# Nanobody substitutions against a bacterial PIN domain protein

The surface this nanobody covers on its target, a bacterial PIN domain-containing protein, is mostly helical, with a few loop residues alongside. Hydrophobic side chains lie there among polar and charged ones, many of them acidic.

Target sequence: MVLVDTNVLIDVLEDDPQWAEWSVTRLRQLSAAHELAINPIVYAELSLAFEQVEELETVVSDLQLRFMEIPRAALFLAGKAFMRYRRKGGMKHNVLPDFFIGAHAAVAELPLLTRDTRRYRTYFPTVHVISPDA

Starting nanobody: QLQLVESGGGLVQAGGSMRLSCAASGSIYTYVMGWHRQAPGKQRELVAAIGLFGTKYDDSVKGRFTISRDNTKNTVYLQMNSLKVEDTAVYYCARINMGRFRPDYWGQGTQVTVSS

Co-folded model of the target and the binder:
Amino acid sequence: MVLVDTNVLIDVLEDDPQWAEWSVTRLRQLSAAHELAINPIVYAELSLAFEQVEELETVVSDLQLRFMEIPRAALFLAGKAFMRYRRKGGMKHNVLPDFFIGAHAAVAELPLLTRDTRRYRTYFPTVHVISPDA
Amino acid sequence: QLQLVESGGGLVQAGGSMRLSCAASGSIYTYVMGWHRQAPGKQRELVAAIGLFGTKYDDSVKGRFTISRDNTKNTVYLQMNSLKVEDTAVYYCARINMGRFRPDYWGQGTQVTVSS
């Protein structure tokens, strides 16, 4: 099971001129050996790209993405990781999506496919991150 | 801009076979590719699509038509078997953006005529 971050999926959906090919290649390679998953936070972020829920459900089905609920332990860890972010001088006032996604990967012991690694490596160092720079 | 060029159309007897090709001038790797057809006096309809992980077919062609792709040649194929007179149409290759659910580029079309 591999948890897929929003940025990888948006690259494909928006035909990103720099990243679409990388993201597609990784999705194809990983899906050959693993089930791909998203969580409620990734689903909600994807919803910004669609006018109707049926459109998003079609994408989820076409990409063969499994929807995984976030465990309560991961929700608690996300809050604690955000407190560490604030103590290190972080300026955001709300728990960022990355903390929920990273905490889910950490607690469920899932590899995380993402393009943007800095917060995950900083706040969730036990997560195996699959990214362009690794 | 991306160009799509269909080839392989023509005249064929009912029950016969034909293979259409669609050569793209650029990468198709990240896209859903489709074959559509338009019979005289009818709207253009999707016949077959090939996405990142699977294929879809219109019910009228299931078991008779096969879509395939060669991403290294940027080419899409439609193998048409057991052809019927009602398959007579102009066949168009299309590139479909997954997030927009509609074609953003079309080929010029190739005529397929099935004689009885």
């Amino acid at each position: 099971m591999v948890l897929v971050d929003t940025n990888v999926l948006i690259d494909v959906l928006e035909d990103d001129p720099q990243w679409a090919e990388w993201s597609v290649t990784r999705l194809r390679q990983l899906s050959a050996a693993h089930e791909l998953a998203i969580n409620p936070i990734v689903y909600a972020e994807l919803s910004l790209a669609f006018e109707q829920v049926e459109e998003l459900e079609t994408v989820v089905s076409d990409l063969q993405l499994r929807f995984m609920e976030i465990p309560r332990a991961a929700l608690f860890l996300a809050g604690k990781a955000f407190m560490r972010y604030r103590r290190k001088g972080g300026m955001k006032h709300n728990v960022l999506p990355d903390f929920f996604i990273g905490a889910h990967a950490a607690v469920a012991e899932l590899p995380l496919l993402t393009r943007d690694t800095r917060r995950y490596r900083t706040y969730f160092p036990t997560v195996h991150v699959i990214s362009p720079d690794a | 801009q991306l160009q799509l060029v269909e080839s392989g159309g023509g005249l064929v007897q009912a029950g016969g076979s034909m293979r259409l090709s669609c050569a793209a001038s650029g990468s198709i790797y990240t896209y859903v590719m489709g074959w559509h057809r338009q019979a005289p006096g009818k709207q253009r309809e999707l016949v077959a699509a090939i996405g990142l992980f699977g294929t879809k077919y219109d019910d009228s062609v299931k078991g008779r038509f096969t879509i395939s792709r060669d991403n290294t040649k940027n080419t899409v194929y439609l193998q048409m078997n057991s052809l019927k007179v009602e398959d007579t149409a102009v066949y168009y290759c299309a590139r479909i953006n997954m997030g927009r659910f509609r074609p953003d580029y079309w080929g010029q079309g190739t005529q397929v005529t099935v004689s009885s």

All structures and binding outcomes here are computed predictions, not measurements. Residues are numbered sequentially along each chain, without an antibody numbering scheme. Each design is made from the baseline, the best design so far, and compared with it.

## Leu52Ile

What happens when Leu52, in the nanobody's CDR2, becomes its isomer isoleucine?

Result: The design comes out about level in the prediction, and the baseline stays. Both side chains touch target Val24. Ile52 adds packing and a backbone hydrogen bond with target Arg28, without evident benefit.

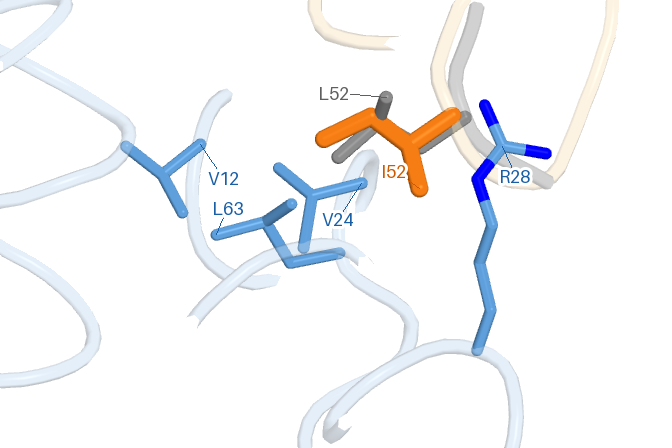
Leu52Ile, with the old side chain gray, the new one orange, and target Val12, Val24, Arg28 and Leu63 blue. These views use one predicted model apiece and draw its polar contacts as dashes; a bond that most other predictions lack is treated as absent in the text.

## Tyr29Ser

How does the design fare with a small serine replacing Tyr29 in CDR1?

Result: It comes out far behind in the prediction. Tyr29 lies against target Glu21, Val24 and Arg28, and hydrogen-bonds to Thr25 and, through its backbone, to Arg28. The serine variant cannot be placed reliably, perhaps because serine offers a hydroxyl without the ring's reach or surface.

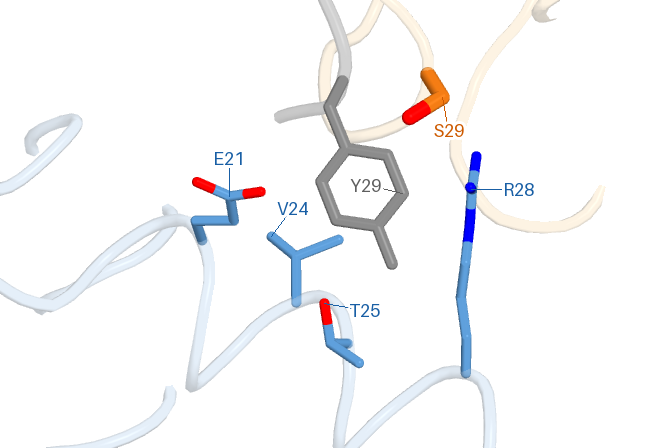
Tyr29Ser beside target Glu21, Val24, Thr25 and Arg28.

## Leu52Asn

What does a polar asparagine do at position 52 of CDR2?

Result: In the prediction, this design falls far behind, with no dependable binding arrangement. Leucine's contact with target Val24 is hydrophobic. Since isoleucine is tolerated and the similarly sized asparagine is not, the position probably needs a nonpolar side chain.

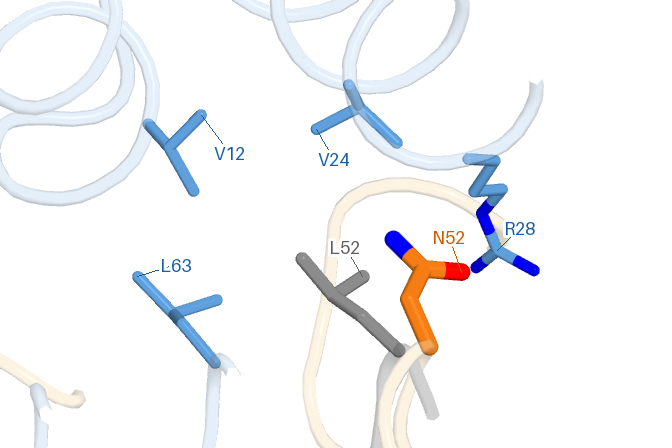
Leu52Asn laid onto the earlier design's pose, with target Val12, Val24, Arg28 and Leu63.

## Thr30Leu

Where does the design stand when Thr30 in CDR1 becomes leucine?

Result: Far behind the baseline in the prediction. Threonine rests against target Ala20 and Val24, whereas the variant's placement is uncertain. Leucine may be too bulky for this spot, though there are no reliable new contacts to confirm it.

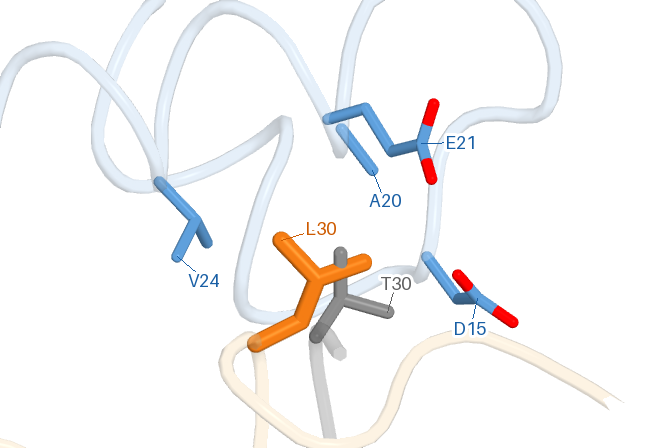
Thr30Leu near target Asp15, Ala20, Glu21 and Val24.

## Gly54Lys

What follows from replacing Gly54 in CDR2 with lysine?

Result: The design comes out ahead in the prediction and becomes the baseline. Glycine has no lasting contact with the target, while lysine hydrogen-bonds to target Ser61 and lies against Asp62 and Gln64. Its length seems to extend the interface, and its positive charge should suit the neighboring aspartate.

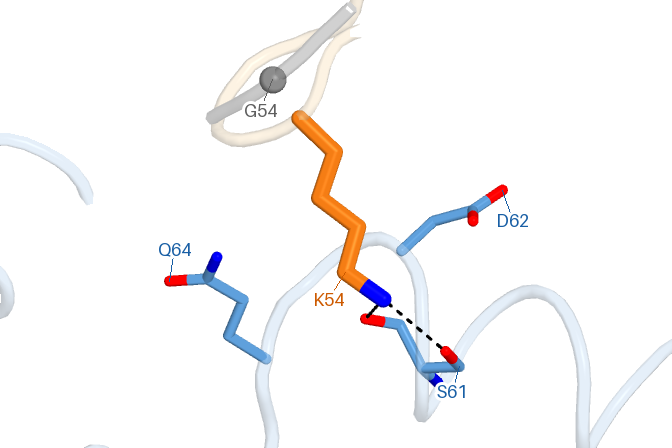
Gly54Lys with target Ser61, Asp62 and Gln64.

## Phe53Leu and Gly99Ile

How do leucine for Phe53 in CDR2 and isoleucine for Gly99 in CDR3 fare together?

Result: The pair comes out ahead in the prediction, and both are carried forward. Leu53 keeps phenylalanine's contacts with target Arg28, Ser31, Leu63 and Gln64, but not Leu27. Where Gly99 only grazes target Leu13 and Phe50, Ile99 settles against both and against Ala49.

Elsewhere, the hydrogen bond to target Asp15 passes from binder Tyr31 to Thr30, and Lys54 leaves target Gln64. Covering the hydrophobic patch with Ile99 is a plausible source of the gain, but neither substitution is tested alone.

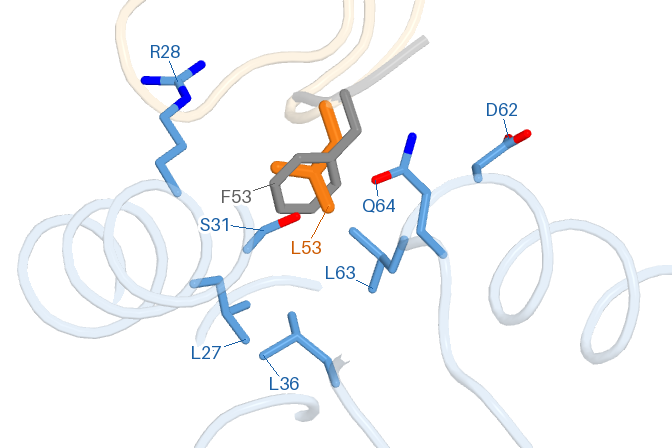
Phe53Leu among target residues including Leu27, Arg28, Ser31, Leu63 and Gln64.

## Tyr29Phe and Tyr31Phe

What if both CDR1 tyrosines become phenylalanine, the same ring without a hydroxyl?

Result: The prediction puts this design far behind. Phe29 touches target Glu21, Val24 and Thr25, but lacks tyrosine's hydrogen bond to Thr25 and its contacts with Arg28. Phe31 presses against target Asp15, which Tyr31 only brushes. Lost hydrogen bonds and a nonpolar ring beside a carboxylate could each contribute.

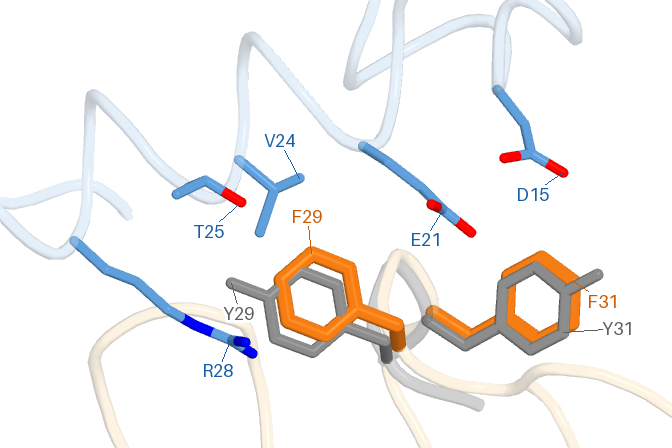
Tyr29Phe and Tyr31Phe with target Asp15, Glu21, Val24, Thr25 and Arg28.

## Thr30Ile

How does isoleucine, branched like threonine, compare at position 30 of CDR1?

Result: It comes out far behind in the prediction. Thr30 hydrogen-bonds to target Asp15 and touches Ala20, Glu21 and Val24. With Ile30 the nanobody shifts, bringing this residue against target Val12, Val24 and Leu63.

Binder Tyr29 loses its hold on target Glu21 and its hydrogen bonds to Thr25 and Arg28, bonding to Ser31 instead, while binder Tyr31 meets target Val12 and Val24. Taken with Thr30Leu, this suggests that a small polar residue helps keep CDR1 in position.

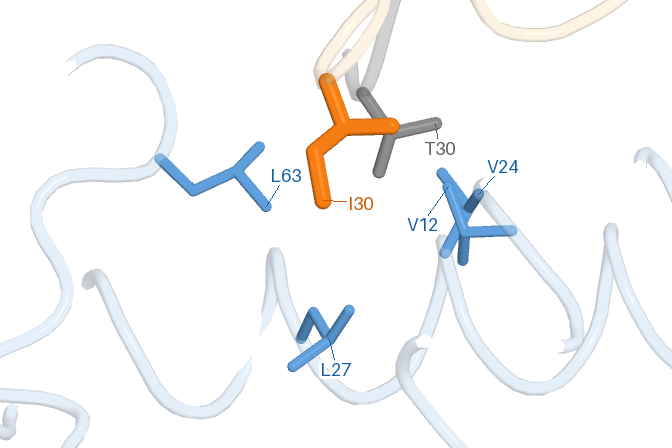
Thr30Ile, with the old binder laid onto the new pose, near target Val12, Val24, Leu27 and Leu63.

## Tyr29Ser and Ile99Leu

What comes of pairing serine at 29 in CDR1 with leucine at 99 in CDR3?

Result: This combination lands far behind in the prediction. Of tyrosine's contacts, Ser29 retains only the backbone hydrogen bond to target Arg28. Leu99 still meets target Leu13 and Phe50 but trades Ala49 for Glu14, and binder Lys54 gains a hydrogen bond to the backbone of target Ser61. Given its earlier result alone, Tyr29Ser could explain the drop, so the effect of Leu99 stays unclear.

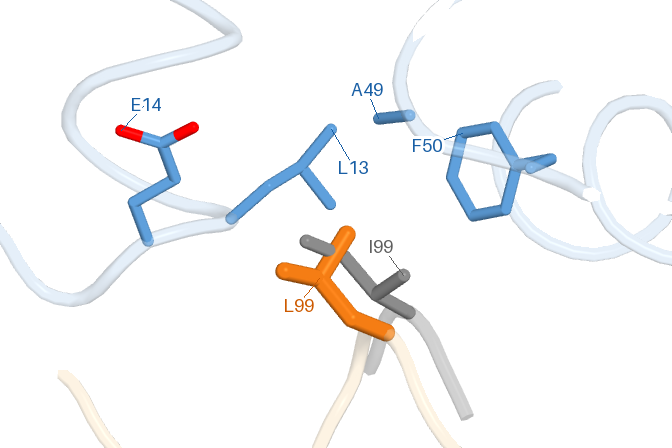
Ile99Leu beside target Leu13, Glu14, Ala49 and Phe50.

## Ile99Val and Arg100Tyr

Within CDR3, what happens when Ile99 becomes valine and Arg100 becomes tyrosine?

Result: The design comes out far behind the baseline in the prediction. The shorter valine keeps target Phe50 but no longer reaches Leu13 or Ala49. Arg100 skims target Glu55, while Tyr100 finds no steady partner. Binder Lys56 also loses its salt bridge to target Asp62, though Tyr31 regains its hydrogen bond to target Asp15. Reduced packing and less positive charge near an acidic surface may both matter.

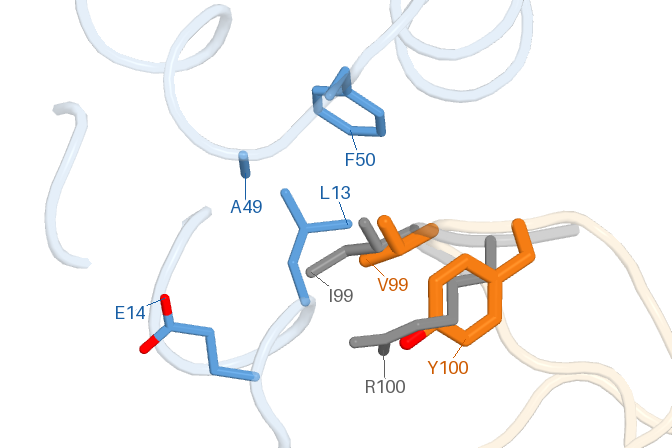
Ile99Val and Arg100Tyr with target Leu13, Glu14, Ala49 and Phe50.

## Leu52Ile alongside Leu53, Lys54 and Ile99

How does isoleucine at position 52 of CDR2 fare on the present baseline?

Result: It comes out ahead in the prediction and joins the baseline. Leucine and isoleucine both touch target Val24 and Leu63 and make a backbone hydrogen bond to Arg28, so the contacts do not explain the gain. The earlier tie suggests that this substitution's value depends on the surrounding sequence.

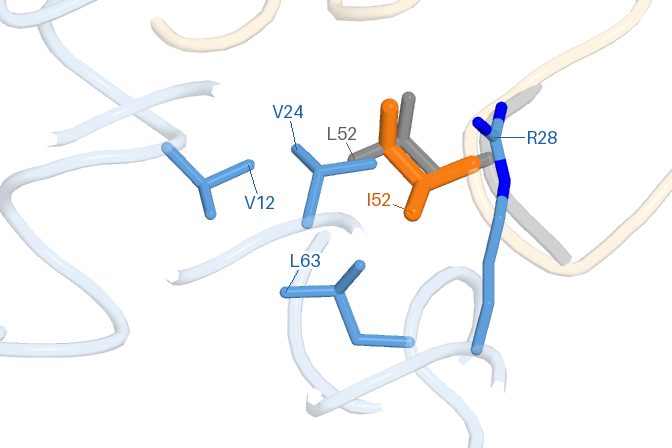
Leu52Ile near target Val12, Val24, Arg28 and Leu63.

## Leu53Asp

What is the effect of a negatively charged aspartate in place of Leu53 in CDR2?

Result: The prediction leaves it far behind, without a trustworthy placement on the target. Leu53 nestles against target Arg28, Ser31, Leu63 and Gln64. Although an arginine is nearby, aspartate probably sacrifices nonpolar packing and is costly to remove from water.

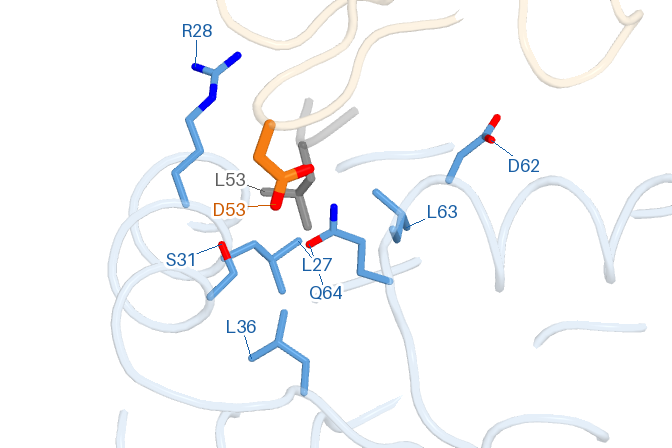
Leu53Asp laid onto the earlier design's pose, with target residues including Arg28, Ser31, Asp62, Leu63 and Gln64.

## Tyr29Phe

What happens when Tyr29 in CDR1 becomes phenylalanine with no other substitution?

Result: The design comes out behind in the prediction. Phe29 preserves contact with target Glu21 and Val24 and the backbone hydrogen bond to Arg28. It loses the hydrogen bond to Thr25 and the packing against Thr25 and Arg28, suggesting that the hydroxyl helps seat the ring.

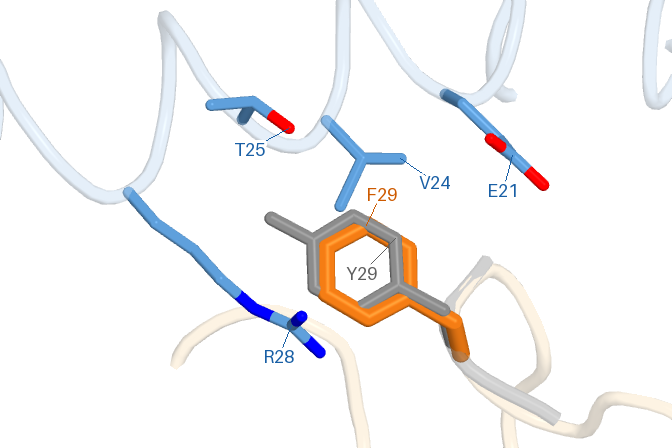
Tyr29Phe beside target Glu21, Val24, Thr25 and Arg28.

## Phe101Gln and Arg102Ser

Where do glutamine for Phe101 and serine for Arg102, both in CDR3, leave the design?

Result: Ahead in the prediction, so both enter the baseline. Phe101 makes only glancing contact with target Asp62, whereas Gln101 lies against Glu55 and Thr58. Neither residue at 102 engages the target steadily. An amide may suit this polar patch better than a phenyl ring, but the two substitutions cannot be credited separately.

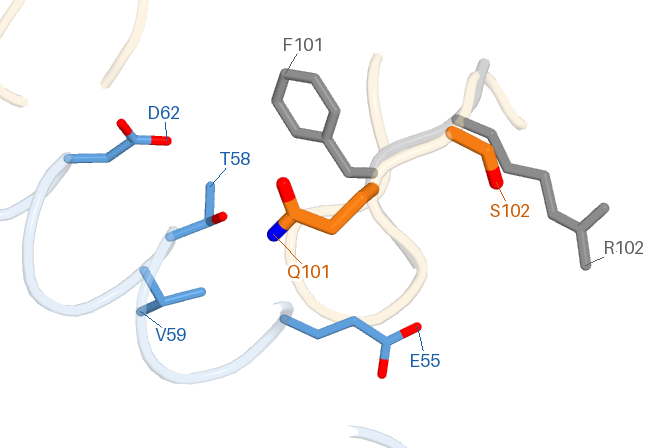
Phe101Gln and Arg102Ser with target Glu55, Thr58, Val59 and Asp62.

## Tyr29Thr and Lys54Tyr

How does the design respond to threonine at 29 in CDR1 and tyrosine at 54 in CDR2?

Result: It comes out far behind in the prediction, and neither is kept. Thr29 holds the backbone hydrogen bond to target Arg28 but loses Glu21, Val24 and Thr25. Tyr54 gives up lysine's hydrogen bond to target Ser61 and salt bridge to Asp62, touching Leu63 and Gln64 instead, while binder Leu53 loses Gln64. Either substitution could be responsible.

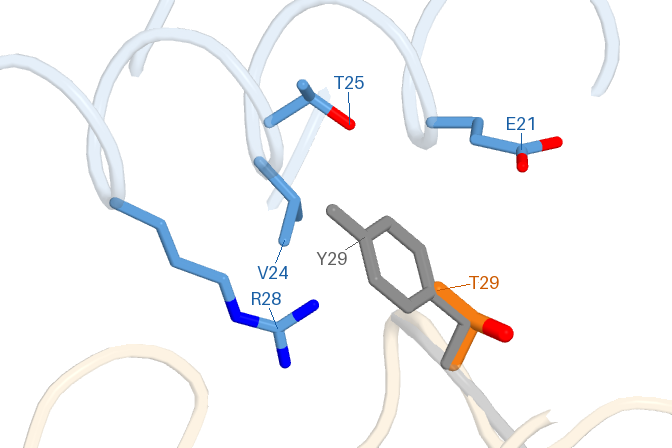
Tyr29Thr near target Glu21, Val24, Thr25 and Arg28.

## What this target wants from a binder

The best design carries Leu52Ile, Phe53Leu, Gly54Lys, Gly99Ile, Phe101Gln and Arg102Ser. It comes out far ahead of the start in the prediction, with a confidently modelled interface.

Final nanobody: QLQLVESGGGLVQAGGSMRLSCAASGSIYTYVMGWHRQAPGKQRELVAAIGILKTKYDDSVKGRFTISRDNTKNTVYLQMNSLKVEDTAVYYCARINMIRQSPDYWGQGTQVTVSS

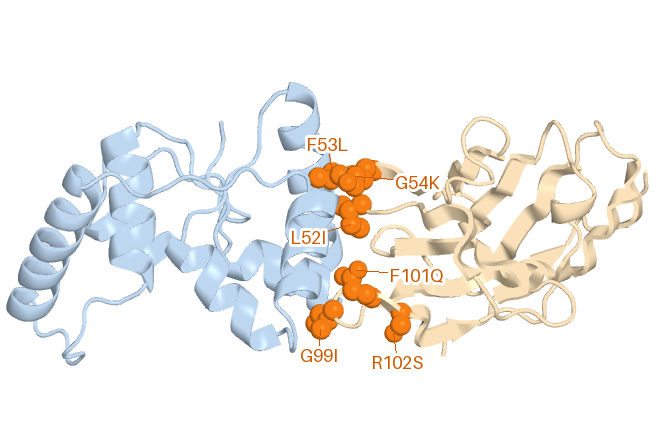
The final complex, with the target pale blue, the binder pale orange and side chains that differ from the start as orange spheres.

In CDR1, the predictions favor tyrosine at 29, with its ring against target Glu21 and Val24 and a hydrogen bond to Thr25. Beside it they favor a small, polar threonine at 30, bonded to target Asp15.

They favor aliphatic side chains for packing: Ile52 and Leu53 around target Leu63, and Ile99 on target Leu13, Ala49 and Phe50. Polar residues border these contacts, with Lys54 at target Ser61 and Asp62, and Gln101 at target Glu55 and Thr58. Support for Leu53, Ile99 and Gln101 over the starting residues comes from paired substitutions. Binder Met98 adds hydrophobic contact, and Lys56 and Arg95 form salt bridges with target Asp62 and Asp15 respectively, though none of these is varied.

The predictions disfavor shrinking residue 29 or removing its hydroxyl, placing a larger hydrophobic residue at 30, and introducing asparagine at 52 or aspartate at 53.